# Fitting a helical minibinder to archaeal translation initiation factor 5A

One tyrosine stands out on this site. It sits on a strand of our target, archaeal translation initiation factor 5A, and both contacting helices of our 73-residue starting minibinder reach it.

The target sequence: MAYEPKKIGTIKVGRYIIDPESNEPCRVISIDKSKPGKHGAAKARMMIVGLFDNQKRQLISPVDKRVNVPIIEKNTGQVTNVEANTGFVHVMDNESYETFIVDSPTEENLKSKLNELFAAGKGVEIDYWVVMDRKKINLVREMEY

The starting binder: EAERLNRMVLSWMGPEFIDEYKKMKRVVQKMRDKVSPEFWRRIQVVGNKILLQKIIKSNRAKGLGPNGKPLNQ

Every structure and binding verdict here comes from computation, not experiment.

That tyrosine is the target's Tyr97. The binder's helix 2 lies against it and reaches Thr99. Helix 3 runs from the target's Asn81, across Met92, to its tail at Met143 through Tyr145. Changes are always in the binder, and each design is built on and compared with the current lead, initially the starting binder.

## 1. R42E

We begin in helix 3, where Arg42 hydrogen-bonds to the target's Asn81. With glutamate there, the design scores far below the start. No reliable pose emerges, but glutamate is shorter, oppositely charged and unable to donate a hydrogen bond, so it probably cannot do arginine's job.

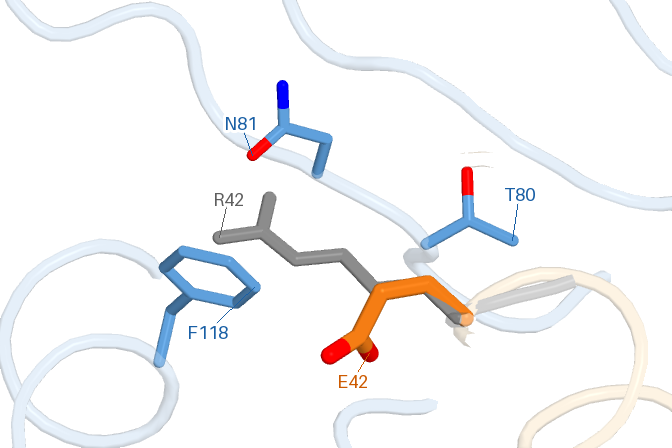
R42E laid onto the earlier pose beside Thr80, Asn81 and Phe118, with the old side chain gray, the new one orange and target residues blue. The close-ups each come from a single predicted structure, whose polar contacts are dashed; the text follows the consensus of the predictions, so the two can differ.

## 2. M31E

Met31, in helix 2, rests against the target's Thr99. The glutamate version is predicted to bind far better and becomes the current lead.

Glu31 now hydrogen-bonds to Thr99, whose hydroxyl is a natural partner for a carboxylate. Elsewhere, the binder's Lys54 gains a salt bridge to Glu95, while its Ile56 leaves Tyr145. The new hydrogen bond is the likeliest source of the gain.

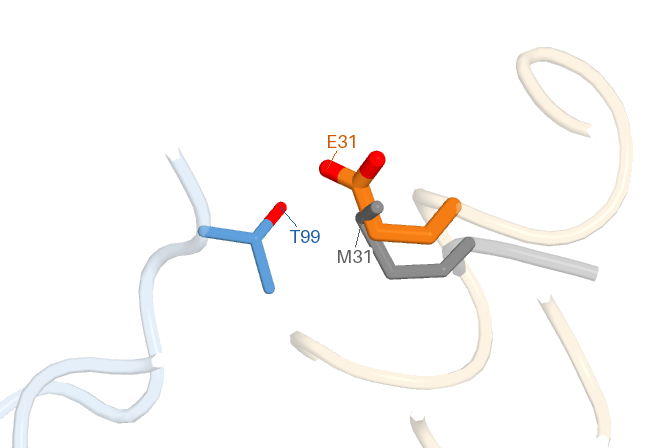
M31E beside the target's Thr99.

## 3. Q53E

Gln53, in helix 3, touches the target's Met143 and hydrogen-bonds to the backbone of Glu144. Making it glutamate gives a design expected to be a weaker binder.

The Met143 contact survives, but the hydrogen bond goes. An acid probably sits poorly here, having lost the amide's donor group and brought negative charge toward an acidic tail.

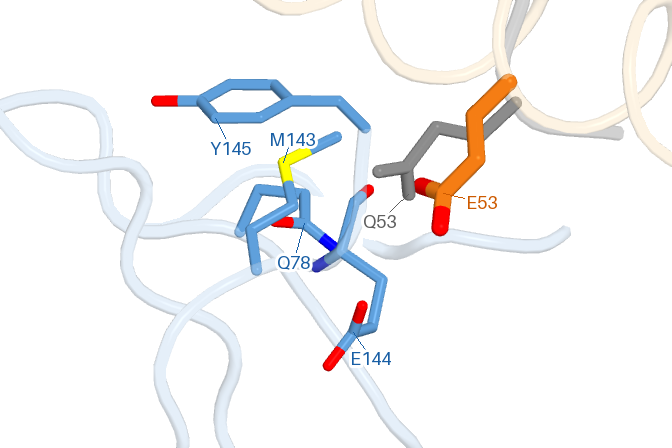
Q53E with the target's Gln78, Met143, Glu144 and Tyr145.

## 4. V27I+E31D+G47T

In helix 2, Val27 lies against the target's Tyr97 and Glu98, and Glu31 bonds to Thr99. In helix 3, Gly47 grazes Met92 and Tyr97. Changed together, they score far below the lead.

The model finds no convincing placement. Aspartate may fall short of Thr99, or the added bulk may crowd Tyr97; we cannot separate these effects.

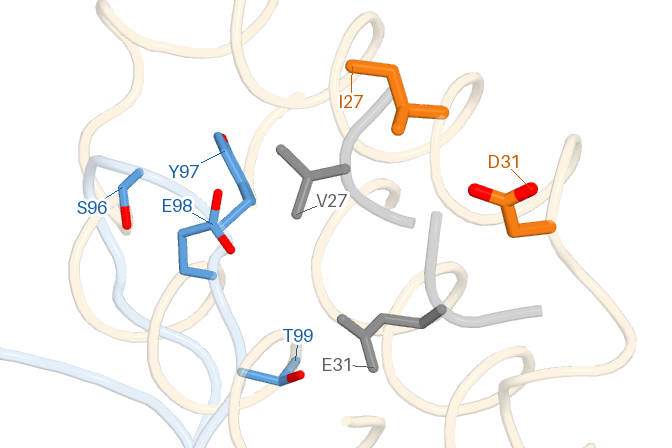
V27I and E31D laid onto the earlier pose, near the target's Tyr97, Glu98 and Thr99.

## 5. E20A+V28F+G47I

Glu20, in helix 2, contacts the target's Tyr97 and hydrogen-bonds to it. Val28 only brushes Met92, and Gly47 skims both target residues. Predicted binding is far worse for this trio, and its pose is uncertain. Alanine gives up a hydrogen bond while two larger side chains need room, and any of these could be responsible.

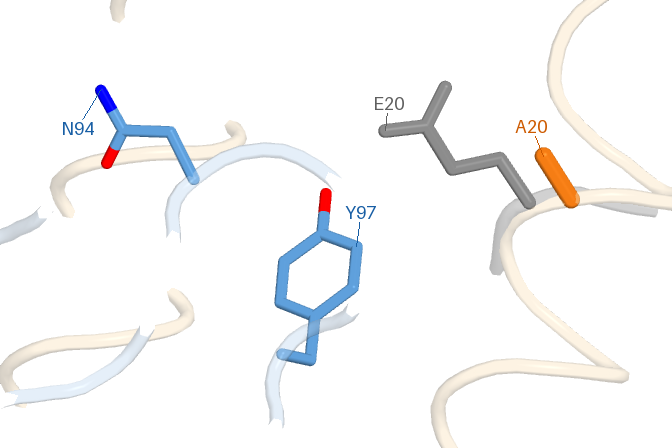
E20A laid onto the earlier pose, near the target's Asn94 and Tyr97.

## 6. I50T

Ile50, in helix 3, touches four target residues: Gln78, Met92, Asn94 and Tyr97. Threonine scores about level with it, so the lead stands.

Thr50 loses Met92 but keeps the other partners. The position apparently does not need a large hydrophobic side chain.

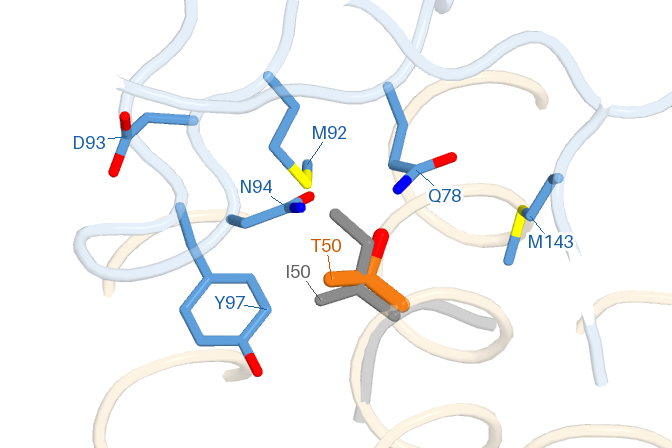
I50T among the target's Gln78, Met92, Asn94 and Tyr97.

## 7. G47Y+K49R+Q53K

These changes all fall in helix 3. Gly47 is close to the target's Met92 and Tyr97, Lys49 leans on Tyr145, and Gln53 meets Met143 and the Glu144 backbone. We get a design expected to be a far weaker binder.

It has no dependable pose. A ring in place of glycine could push the helix off the target, though nothing here isolates that change.

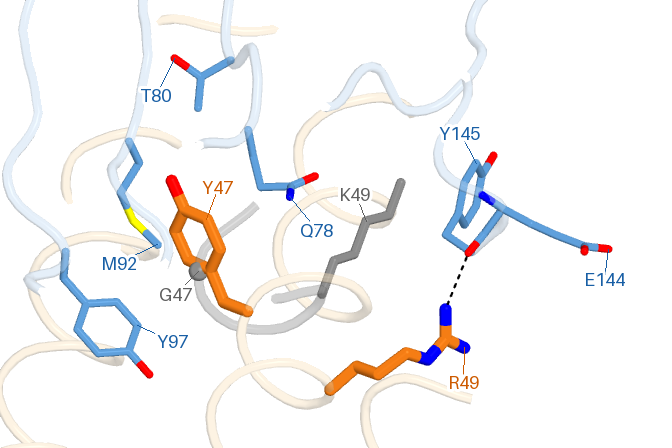
G47Y and K49R with the target's Met92, Tyr97 and Tyr145.

## 8. Q53P

Gln53, with its Met143 contact and Glu144 backbone bond, now becomes proline. The design scores far below the lead and yields no trustworthy complex. Proline cannot reproduce glutamine's hydrogen bond, and it probably distorts helix 3 as well.

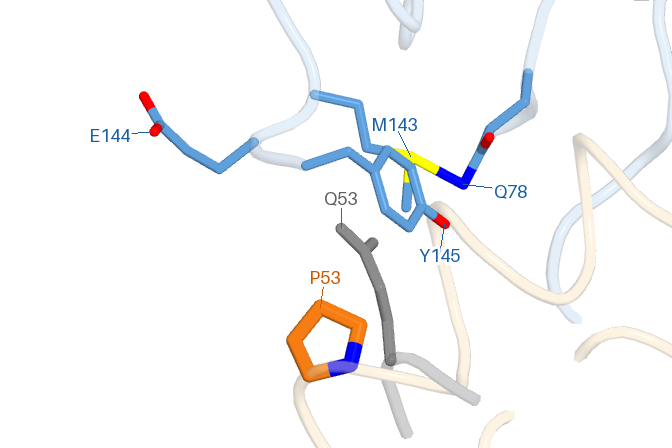
Q53P laid onto the earlier pose, beside the target's Met143, Glu144 and Tyr145.

## 9. V27E+Q53K

Val27 sits against the target's Tyr97 and Glu98, while Gln53 engages Met143 and Glu144. This pair scores above the current lead, and both changes carry forward.

Lys53 forms a salt bridge with the target's Glu125 and rests on Tyr145, which the binder's Ile56 also touches again. Glu27 keeps the Tyr97 contact but puts a like charge near Glu98. Lysine is the more plausible contributor, consistent with the poorer result for an acid at 53, but neither change is tested alone.

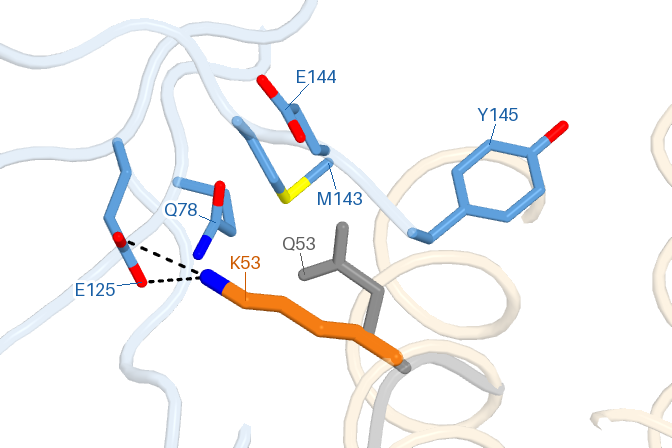
Q53K with the target's Glu125, Met143, Glu144 and Tyr145.

## 10. K23Y+K49M+I56E

Lys23, in helix 2, hydrogen-bonds to the backbone of the target's Glu95 and touches Ser96 and Tyr97. In helix 3, Lys49 contacts Met143 and Tyr145, and Ile56 also meets Tyr145. The design that replaces all three is predicted to bind far worse.

No firm pose is found. Losing two lysines and adding an acid makes the binder more negative, which probably clashes with this glutamate-rich site.

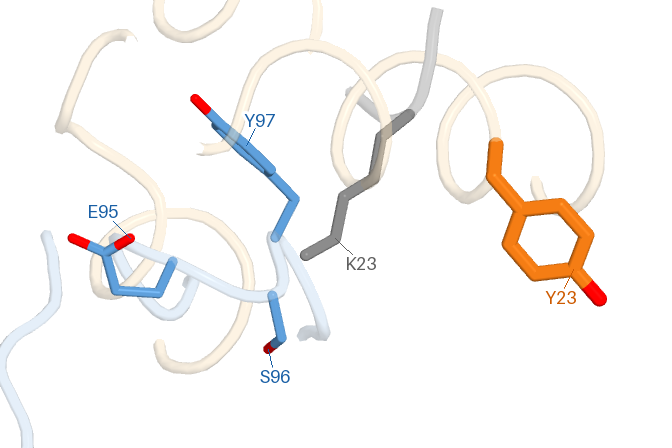
K23Y laid onto the earlier pose, near the target's Glu95, Ser96 and Tyr97.

## 11. L51I

Leu51, in helix 3, makes only glancing contact with the target's Tyr97. Swapping in its isomer leaves predicted binding essentially unchanged, and we keep leucine.

Ile51 is just as peripheral, which may explain the tie. The binder's Ile43 picks up Thr80 without evident benefit.

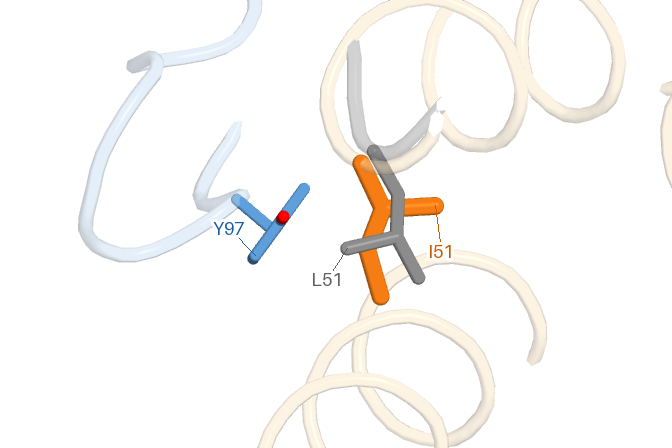
L51I beside the target's Tyr97.

## 12. I50M+L51I

Here the same swap at Leu51, on the edge of Tyr97, joins a change at Ile50, which contacts the target's Gln78, Met92, Asn94 and Tyr97. The result scores below the lead.

Met50 keeps all four partners, but other binder residues shift. Arg42 trades Asn81 for Thr80, which Ile43 also touches; Val46 loses Met92; and Lys54 loses its Glu95 salt bridge. Since L51I alone is neutral, the longer methionine is the likely cause, perhaps by nudging the helix.

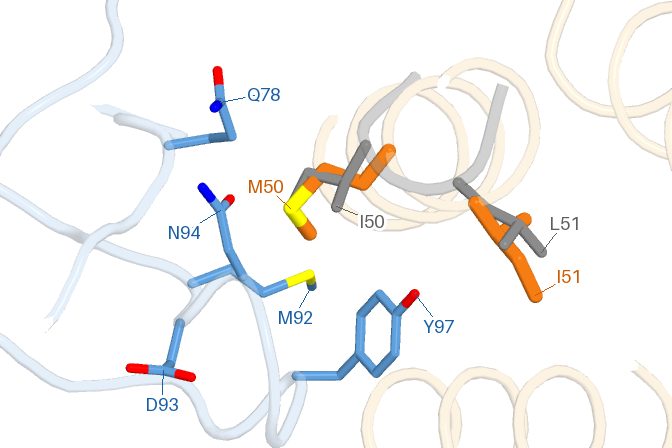
I50M and L51I with the target's Gln78, Met92, Asn94 and Tyr97.

## 13. E20D+F39H+W40Y

Glu20 hydrogen-bonds to the target's Tyr97. In helix 3, Phe39 rests on Asn81, and Trp40 has no lasting target contact. This design is expected to be a stronger binder, so it takes over as the current lead with all three changes.

Asp20 preserves the Tyr97 bond, and Tyr40 still has no steady partner. His39 hydrogen-bonds to Thr80 and lies against Thr80, Asn81 and His90. The binder's Arg42 adds the Thr80 backbone and Phe118, and Ile43 meets Thr80, although the Lys54 salt bridge disappears. A polar ring plausibly suits this polar patch, but the credit belongs to the set.

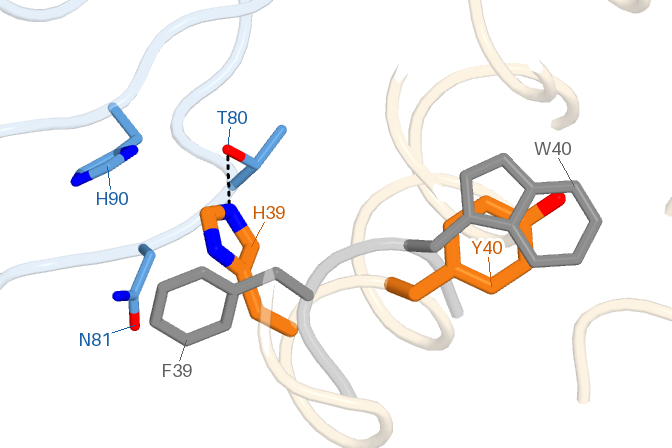
F39H and W40Y with the target's Thr80, Asn81 and His90.

## 14. I50A

We return to Ile50 and its target partners Gln78, Met92, Asn94 and Tyr97. With alanine, the design scores much the same, and the lead keeps isoleucine.

Ala50 reaches only Asn94 and Tyr97. The binder's Val46 gains a backbone hydrogen bond to Gln78 and Lys54 bonds to the Glu95 backbone, while Lys53 lets go of Met143 and Glu144. Glu27 is also no longer close to Glu98. These gains and losses may simply cancel.

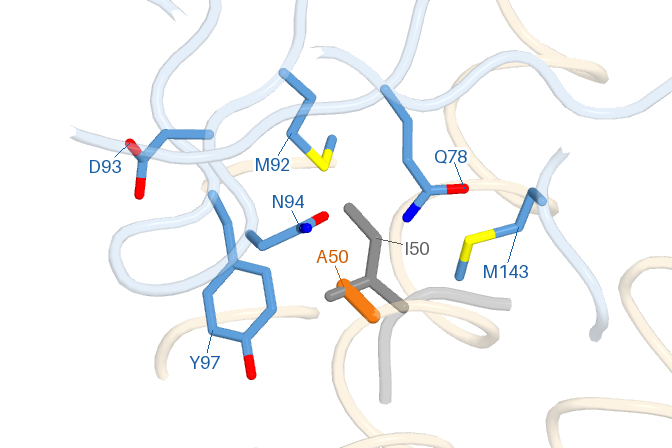
I50A among the target's Gln78, Met92, Asn94 and Tyr97.

## 15. G47F+L52Y

Gly47 lightly touches the target's Met92 and Tyr97, and Leu52, further along helix 3, rests on Tyr145. With both made aromatic, the design is predicted to bind far worse.

The binder adopts a different pose. Phe47 has no steady target contact, while Tyr52 hydrogen-bonds to Gln78 and lies on Met92 and Tyr97. Perhaps the original arrangement has no room for a ring at 47.

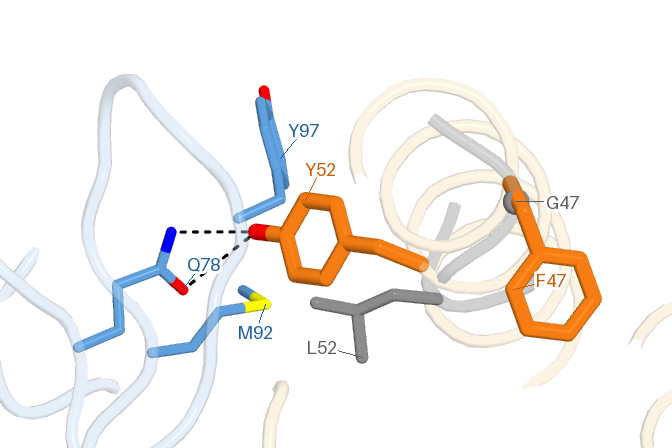
G47F and L52Y near the target's Gln78, Met92 and Tyr97, with the old binder laid onto the new pose.

## 16. L51Y

Leu51, just within reach of the target's Tyr97, becomes tyrosine. This design scores far below the lead.

Tyr51 does settle against Tyr97, Lys54 regains its Glu95 salt bridge, and Glu27 is no longer close to Glu98. However, the binder's His39 loses its contact and hydrogen bond with Thr80. The ring may tilt the helix, though the contacts do not fully explain so large a drop.

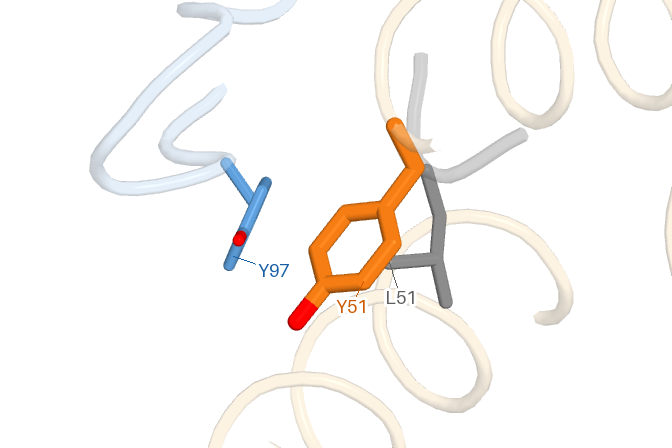
L51Y beside the target's Tyr97.

## What this target wants

The best overall is design 13, which carries E20D+V27E+M31E+F39H+W40Y+Q53K. It is predicted to bind far better than the start, with a confidently modelled interface.

Its sequence: EAERLNRMVLSWMGPEFIDDYKKMKREVQKERDKVSPEHYRRIQVVGNKILLKKIIKSNRAKGLGPNGKPLNQ

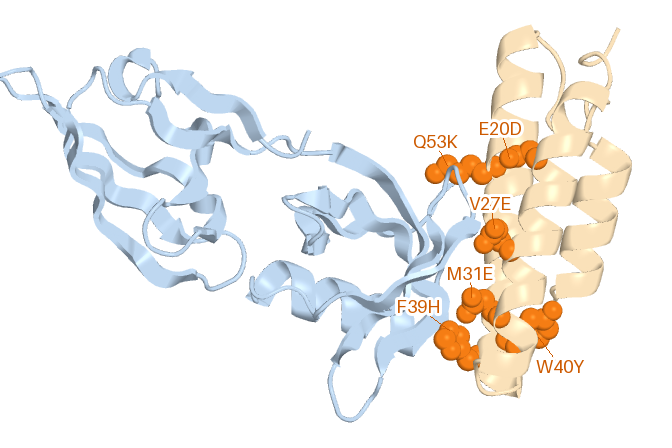
The whole final complex, with the target pale blue, the binder pale orange and side chains that differ from the start as orange spheres.

The predictions favor a binder that surrounds the target's Tyr97, with hydrogen bonds from Asp20 and Lys54 and packing from Lys23, Met24, Glu27 and Ile50. Along the neighboring strands they favor polar partners: glutamate at 31 for Thr99, the clearest single gain, and arginine at 42 for Thr80 and Asn81. Histidine at 39 fits this pattern, although it arrives with other changes.

At the target's tail, the favored arrangement has the binder's Lys49, Leu52 and Ile56 against Tyr145, with lysine at 53 reaching Glu125. Position 50 tolerates small side chains as well as isoleucine, and 51 accepts leucine or isoleucine.

The predictions argue against glutamate at 42 or 53, proline at 53, tyrosine at 51 and probably methionine at 50. They also suggest leaving Gly47 alone: every design that enlarges it scores far lower, though always with other changes alongside.